A nanobody against fungal mitochondrial 5-demethoxyubiquinone hydroxylase

The binder covers a helical surface of 5-demethoxyubiquinone hydroxylase, where glutamates and aspartates surround a few leucines and threonines.

Target sequence: MLRSSLRNLNKFKNINITTEQKDIIDKLIRVDHAGELGANCIYAGQMYATKKAGPGRSDEIELVQHMWDQEKHHLSTFNKLIDDFRVRPTVLSPVWIAAGWFMGASTTALGKQSAMACTEAVETVIGEHYDDQITQLKKFEHLHPDLVKLRETCEQFRDDELEHLDTAVDHGAQQAPAHALLSAVIGSACKFGVWAAEKV

Starting nanobody: QVQLVESGGGLVQAGGSLRLSCTASGRTSSIFSMAWFRQAPGKEREFLATVYWLSGKTYYMDSVKGRFTISRDKGKNTVYLQMDSLKPEDTAVYYCTAKLAGKKALEYWGQGTQVTVSS

A model of the two together, with the target as the first chain:
Amino acid sequence: MLRSSLRNLNKFKNINITTEQKDIIDKLIRVDHAGELGANCIYAGQMYATKKAGPGRSDEIELVQHMWDQEKHHLSTFNKLIDDFRVRPTVLSPVWIAAGWFMGASTTALGKQSAMACTEAVETVIGEHYDDQITQLKKFEHLHPDLVKLRETCEQFRDDELEHLDTAVDHGAQQAPAHALLSAVIGSACKFGVWAAEKV
Amino acid sequence: QVQLVESGGGLVQAGGSLRLSCTASGRTSSIFSMAWFRQAPGKEREFLATVYWLSGKTYYMDSVKGRFTISRDKGKNTVYLQMDSLKPEDTAVYYCTAKLAGKKALEYWGQGTQVTVSS
Repeated sequence: MLRSSLRNLNKFKNINITTEQKDIIDKLIRVDHAGELGANCIYAGQMYATKKAGPGRSDEIELVQHMWDQEKHHLSTFNKLIDDFRVRPTVLSPVWIAAGWFMGASTTALGKQSAMACTEAVETVIGEHYDDQITQLKKFEHLHPDLVKLRETCEQFRDDELEHLDTAVDHGAQQAPAHALLSAVIGSACKFGVWAAEKV
Repeated sequence: QVQLVESGGGLVQAGGSLRLSCTASGRTSSIFSMAWFRQAPGKEREFLATVYWLSGKTYYMDSVKGRFTISRDKGKNTVYLQMDSLKPEDTAVYYCTAKLAGKKALEYWGQGTQVTVSS
């Protein structure tokens, strides 16, 4: 008989949860950590291209930096949650990191509206993902206060993503050339990234 | 900044079907998701289903999964709730909601449409 003790694999010992619930929590933290790292790569690419675009677009520097600073906070929080919940982080490859950076840089190089369309598409996918996770956590968060705190963190970060989405719309995302195509391509790439992060 | 108008409610026999519609107007470019709730007399408001606006992804309460279907038409700014195999306990006022992107997730509510299922 294989013996497994979930309490010995978790810094939050004495959590009374099933193996299935533990798997949901582990995947949530792993995927969100990978997603926040991806968001950081996208914003880094956007910042690089914004600065290369010259003085005509220097007002975008503050805008991108503000959103990026919030994503840095998100990543820092999930780095701690990886440690606190003893979760294996997803396997990251240089191709994945480069793809995120390139997506941010290339859309920014196409113009301000295209950069904002990228942000809109990314934040939509990430916001929907957090909202789904909030719904899942509410089903069993009563089992431990740390699960309530995790759900509250996801709510705050979802709200931050929705704020970034609204900012992108306010700054011309929906007026980008070929907006429907751009949104579909970027959205699909992000959904694939989330799916892949869940698997690896 | 978003107004929601529900339609399609009415009286139906048990086992029958109804399709509710909800059309959004105003600042619809910020819509993140739309959802359906219901409230029976003397009971708390109950969430039923959500559709995410850009992706079309859906989520259902277990109690209505398989009987109710949520869908949307972005071109018409309209969300639908197809209700099949209706039971008398489905009798309620059905509300459409929209959650908009923004600093706080702002939620707008329609006026509601009555659905009555007779035995």

Numbering is sequential along each chain, with no antibody scheme. Residues cited below with numbers of 120 or higher are the target's, and the rest are the binder's. All structures and effects on binding come from a model, with nothing measured at the bench. Each design is compared with the parent sequence, the best so far.

Design 1 combines Y52F, S55D and G102Y. In the binder's CDR2, Tyr52 rests against the target's Glu128 and Asp131 and hydrogen bonds to Asp131 and Asp132, while Ser55 hydrogen bonds to Glu128. Gly102 in CDR3 grazes Asp159, Leu162, Glu163 and Asp166. Predicted recognition of the target is far poorer, with no reliable placement of the binder. The lost hydroxyl, an acid beside Glu128 and added bulk could each contribute.

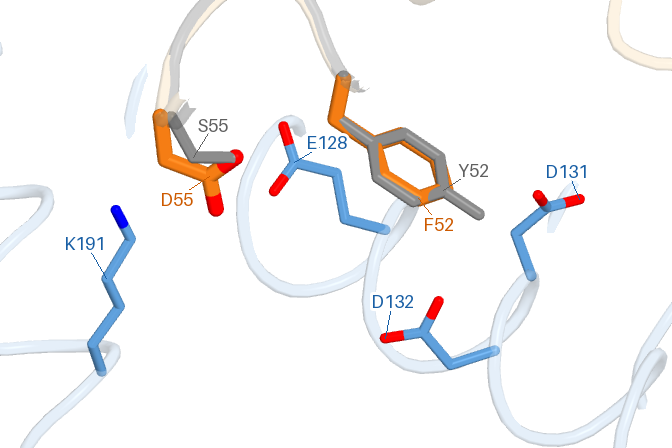
Y52F and S55D laid onto the parent's pose near Glu128, Asp131 and Asp132, with old side chains gray, new ones orange and target residues blue. Throughout, dashed lines are the polar contacts of just the one model drawn; the text follows the consensus of the predictions, so the two can differ.

Design 2 makes Y52V alone, removing the ring and hydroxyl that meet Glu128, Asp131 and Asp132. Predicted affinity stands below that of the parent sequence, and the pose is uncertain. Valine is probably too short to fill the space, and its side chain cannot hydrogen bond.

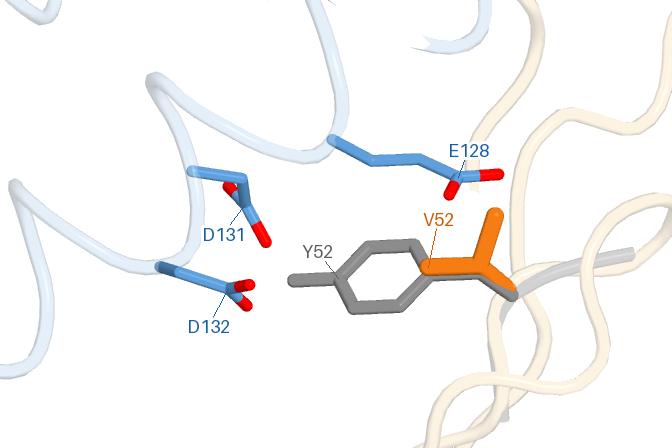
Y52V laid onto the parent's pose beside Glu128, Asp131 and Asp132.

Design 3 makes K99H in CDR3, where Lys99 forms a salt bridge with Asp131 but lies near the target's positive Arg158. So edited, the binder is expected to bind more strongly. His99 gives up the bridge and lies against Arg158, suggesting that relief from repulsion outweighs the lost pairing. K99H is carried forward.

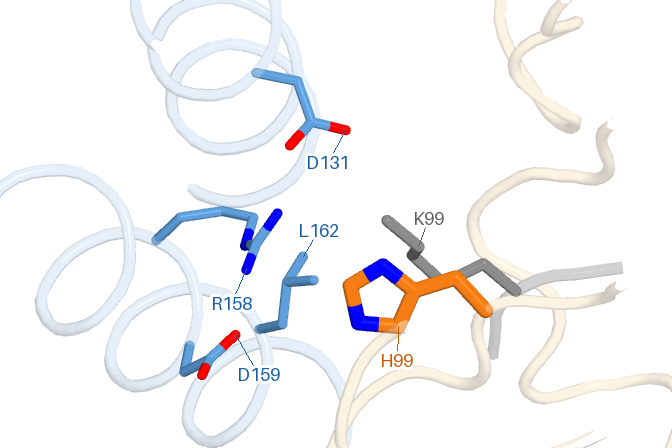
K99H with Asp131, Arg158 and Leu162.

Design 4 makes A101K, lengthening a small CDR3 residue that touches Leu165 and Asp166. Modelled recognition is much poorer, and no dependable pose emerges. A lysine near Asp166 looks reasonable on charge, so the contacts leave this loss unexplained.

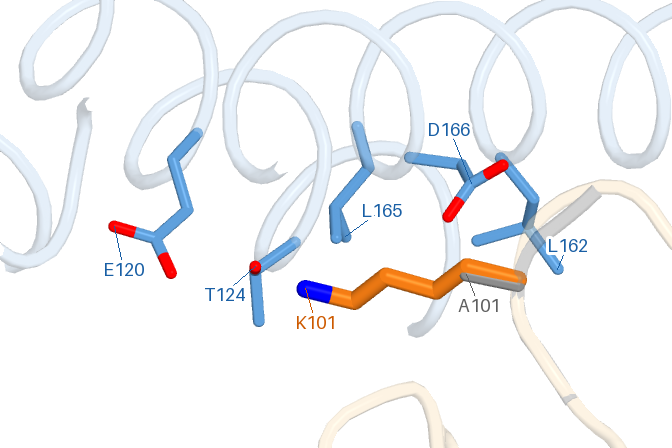
A101K laid onto the parent's pose near Leu162, Leu165 and Asp166.

Design 5 pairs S55T with K57R in CDR2. Ser55 hydrogen bonds to Glu128, and Lys57 forms a salt bridge with Asp132. Computed affinity rises above that of the parent sequence. Thr55 keeps the hydrogen bond and also nestles against Glu128, while Arg57 bridges both Glu128 and Asp132, as its broad guanidinium group allows. Either change could account for the gain, and both are kept.

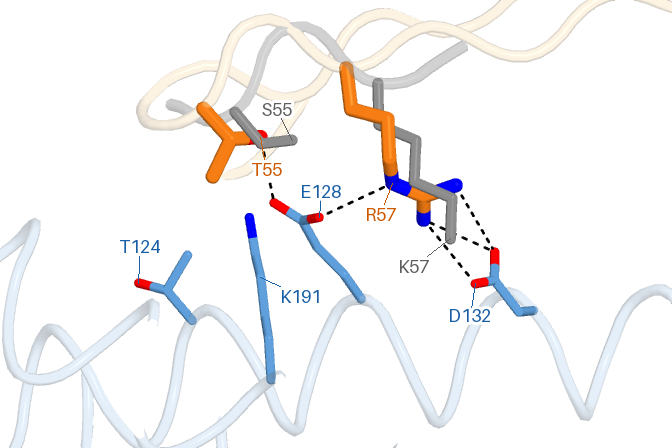
S55T and K57R with Glu128 and Asp132.

Design 6 combines R57H, H99D and K104R. Arg57 pairs with Glu128 and Asp132, His99 touches Arg158 and Leu162, and Lys104 in CDR3 pairs with Asp159. This binder is predicted to bind far less strongly, and its position is unresolved. Removing a positive charge and adding a negative one plausibly hurts on an acidic surface, though no mutation is isolated.

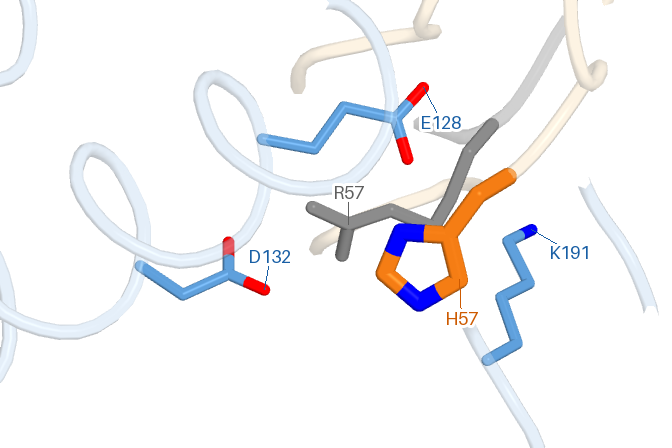
R57H with Glu128 and Asp132.

Design 7 makes F32G and Y52L. Phe32 in CDR1 lies across Gly127, Glu128 and Leu162, and Tyr52 sits against Glu128 and hydrogen bonds to Asp131. Recognition is far weaker in the prediction, which finds no trustworthy pose. Losing both rings likely hollows out the middle of the interface.

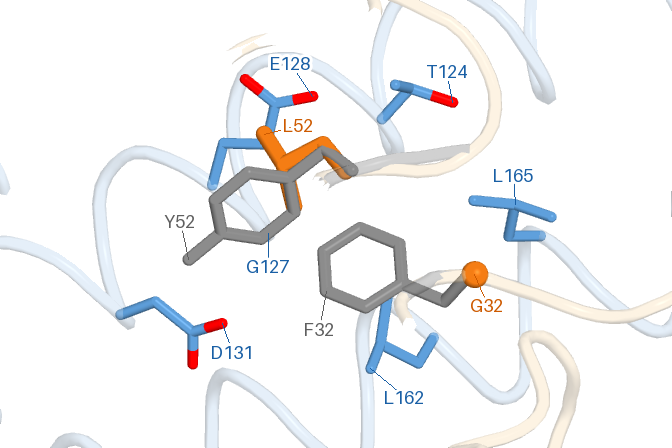
F32G and Y52L laid onto the parent's pose near Gly127, Glu128, Asp131 and Leu162.

Design 8 makes R27I and H99D. Arg27 in CDR1 forms salt bridges with Asp166 and Asp170, and His99 meets Arg158 and Leu162. Expected affinity falls far below that of the parent sequence, with no settled pose. Again the binder becomes more negative, and Asp99 may be repelled by nearby acids, but its effect is confounded with the loss of Arg27.

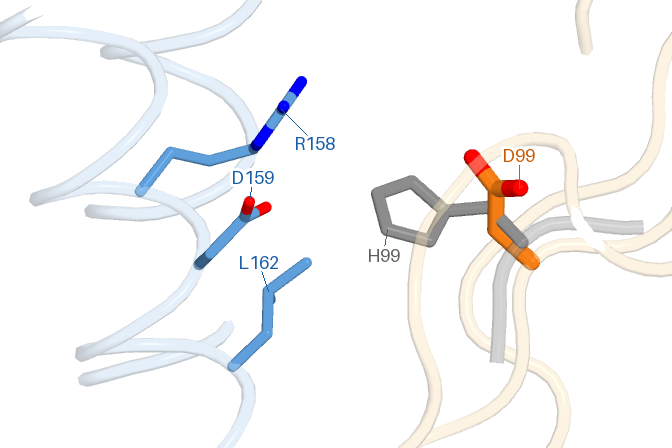
H99D laid onto the parent's pose near Arg158, Asp159 and Leu162.

Design 9 makes Y52R, replacing the tyrosine held against Glu128 and Asp131. The edited binder is expected to bind much less strongly and cannot be placed with confidence. Complementary charge appears to be no substitute for the shape of tyrosine here.

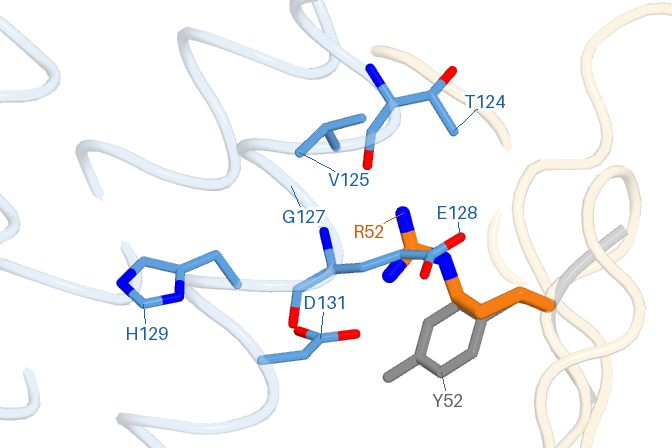
Y52R laid onto the parent's pose near Gly127, Glu128 and Asp131.

Design 10 pairs R57N with A101K. Arg57 bridges Glu128 and Asp132, and Ala101 touches Leu162, Leu165 and Asp166. Predicted recognition is far poorer, and the pose is unreliable. Asparagine cannot form those salt bridges, but A101K has already caused a large loss alone, so little can be concluded about position 57.

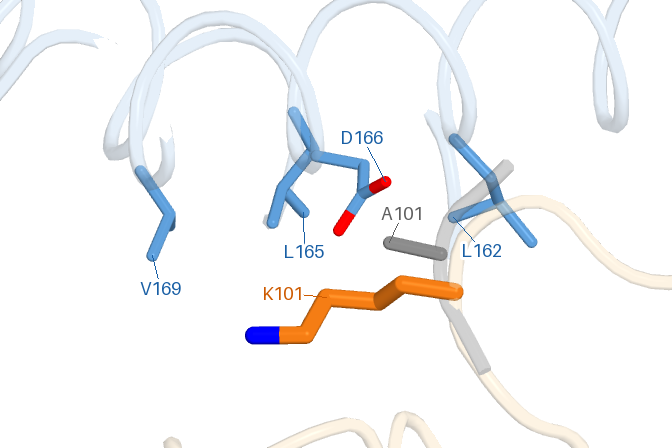
A101K with Leu162, Leu165 and Asp166.

Design 11 combines F32L, Y52N and R57W. Phe32 covers Gly127, Glu128 and Leu162, Tyr52 engages Glu128 and Asp131, and Arg57 pairs with Glu128 and Asp132. Modelled affinity lies far below that of the parent sequence, without a credible pose. Every contact these residues make around Glu128 is disturbed at once, so the loss cannot be apportioned.

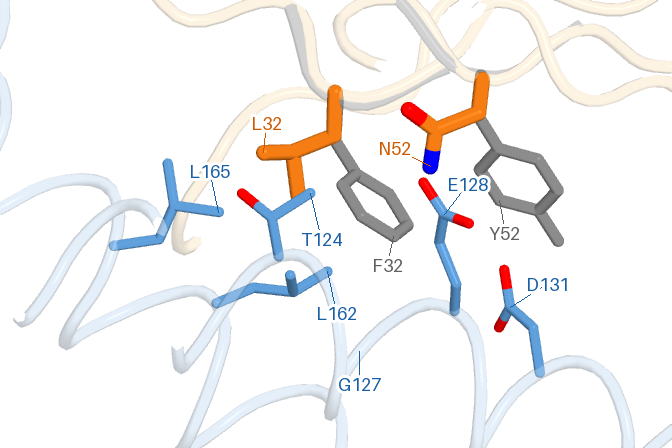
F32L and Y52N laid onto the parent's pose near Glu128, Asp131 and Leu162.

Design 12 makes R57Y and H99L, changing the arginine that bridges Glu128 and Asp132 and the histidine against Arg158 and Leu162. With these mutations, binding is predicted to be stronger. Tyr57 leans on Glu128 and hydrogen bonds to Asp132. Leu99 keeps histidine's partners, and may better suit Leu162 and the nonpolar stem of Arg158. Phe32 gains Thr124 and Leu165, and framework Phe47 reaches Thr135, while Arg27 and Ser30 release Asp166 and Thr55 eases off Glu128. Both mutations are carried forward, their shares of the gain unknown.

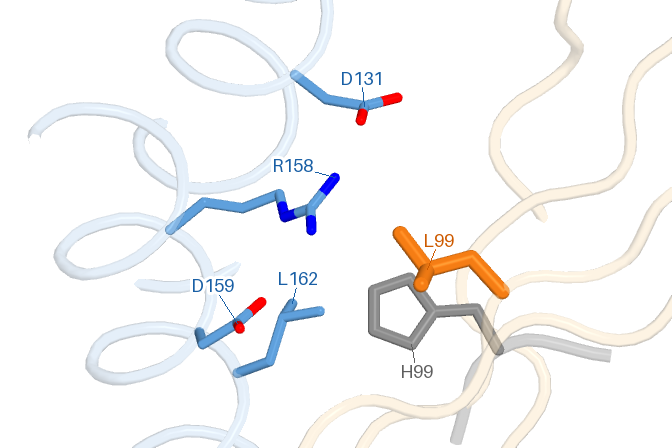
H99L with Arg158 and Leu162.

Design 13 makes Y57R and L106K. Tyr57 contacts Glu128 and Asp132, whereas Leu106 in CDR3 has no lasting target contact. Predicted recognition is about unchanged. Arg57 regains its salt bridges and Thr55 settles against Glu128, but Phe32 loses Thr124, and Lys106 finds no steady partner. Tyrosine and arginine seem comparably suited to position 57. The parent sequence stays.

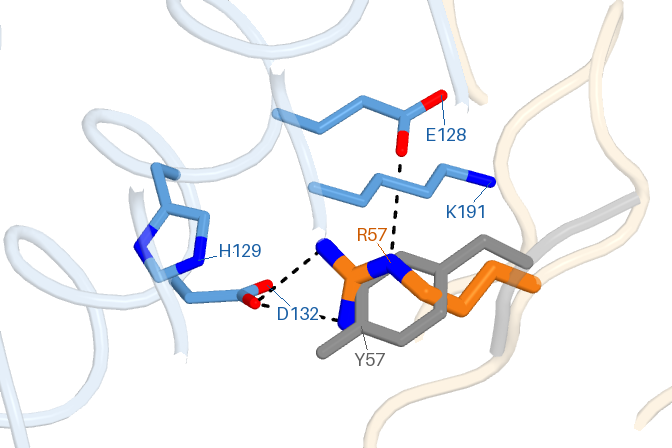
Y57R with Glu128 and Asp132.

Design 14 combines Y57R, A101R and L106K. Tyr57 again starts against Glu128 and Asp132, Ala101 touches Leu162, and Leu106 has no steady contact. Computed affinity exceeds that of the parent sequence. Arg101 lies along Leu165 and forms a salt bridge with Asp166, and Arg57 bridges its acids. Tyr52 gains a hydrogen bond to the Glu128 backbone, while Phe32 loses Thr124, Leu99 loses Leu162 and Ala105 loses Asp159. Only A101R separates this from design 13, so it is the likely source of the gain. The flat guanidinium may fit where lysine did not, although lysine was tried in different parents. All three mutations are kept.

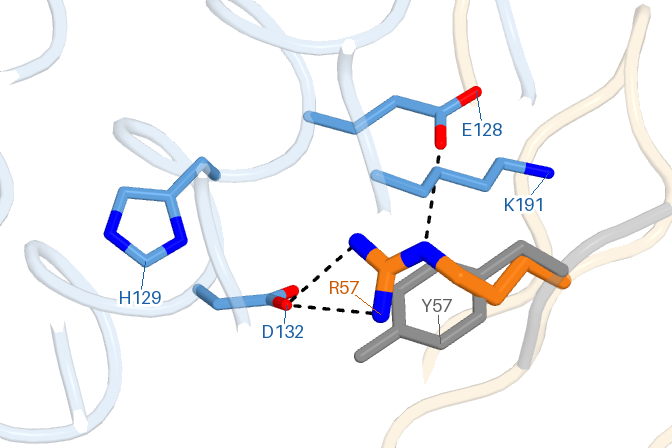
Y57R, one of this design's mutations, beside Glu128 and Asp132.

Design 15 makes L99Q, where the leucine rests against Arg158. The resulting binder is expected to bind less strongly. Gln99 touches Leu162 instead. Arg101 gains Leu162 and Val169, and Lys103 meets Glu163, but Tyr52 loses its backbone hydrogen bond and its close fit with Asp132. A polar amide probably suits this partly nonpolar spot less well than leucine.

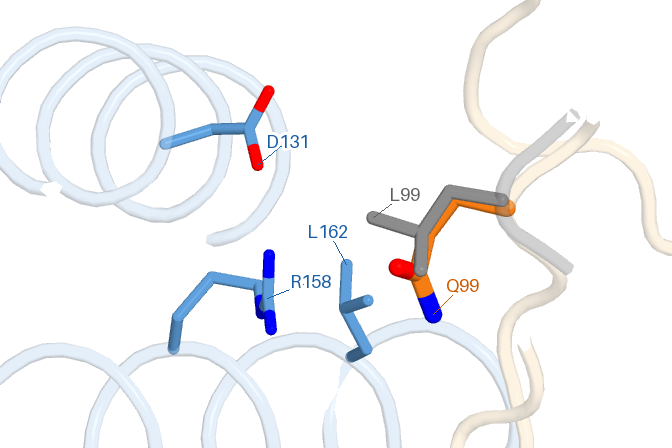
L99Q with Arg158 and Leu162.

Design 16 makes Y59K in CDR2, where the tyrosine lies against Asp132 and Thr135. Modelled recognition improves. Lys59 forms salt bridges with Asp131 and Asp132 and hydrogen bonds to Thr135 and the Asp131 backbone, so its amine appears to satisfy oxygens that the ring did not. Leu99 and Arg101 gain Leu162, and Arg101 reaches Val169, while Tyr52 and Thr55 give up some contact. Y59K is carried forward.

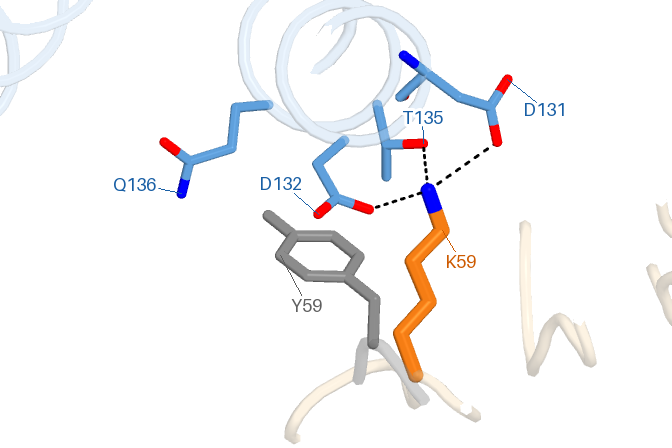
Y59K with Asp131, Asp132 and Thr135.

Design 17 makes Y52E, where the tyrosine rests on Glu128 and Asp131 and hydrogen bonds to Asp131 and Asp132. Predicted affinity drops far below that of the parent sequence, and no convincing pose remains. Glutamate removes the ring, as the other single mutations here did, and probably adds repulsion among the acids.

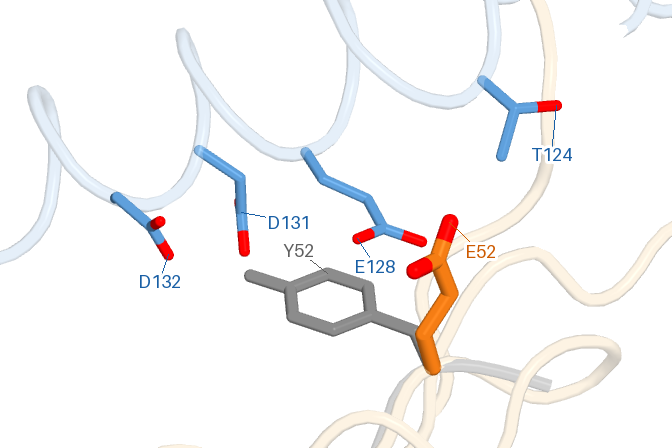
Y52E laid onto the parent's pose near Glu128, Asp131 and Asp132.

Design 16 is the best overall, carrying S55T, K57R, Y59K, K99L, A101R and L106K. It is predicted to bind far better than the start, with a confidently modelled interface.

Final sequence: QVQLVESGGGLVQAGGSLRLSCTASGRTSSIFSMAWFRQAPGKEREFLATVYWLTGRTKYMDSVKGRFTISRDKGKNTVYLQMDSLKPEDTAVYYCTALLRGKKAKEYWGQGTQVTVSS

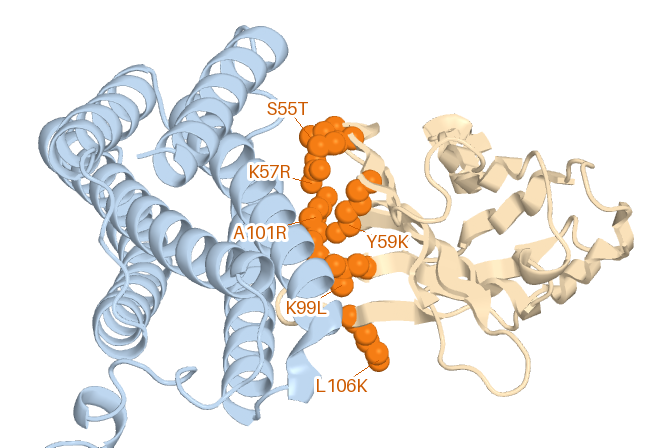
The final complex, with the target pale blue, the binder pale orange and side chains that differ from the start as orange spheres.

The predictions favor a binder with an aromatic center flanked by positive side chains. Tyr52 is best left against the target's Glu128, Asp131 and Asp132, since every design replacing it fares worse. Phe32 covers Gly127, Glu128, Leu162 and Leu165, though it is never mutated alone. Around the acidic cluster, the model favors a hydrogen-bonding threonine at binder position 55, arginine or tyrosine at 57, and lysine at 59.

On the other side, it favors a nonpolar leucine at 99 against the target's Arg158 and Leu162, and arginine at 101 to cover Leu165 and pair with Asp166. Lys106 shows no benefit of its own. The predictions argue against lysine or glutamine at 99, lysine at 101, and new acidic residues in the interface, although those at 55 and 99 appear only alongside other mutations. Positive charge is favored only where the side chain also fits and stays clear of Arg158.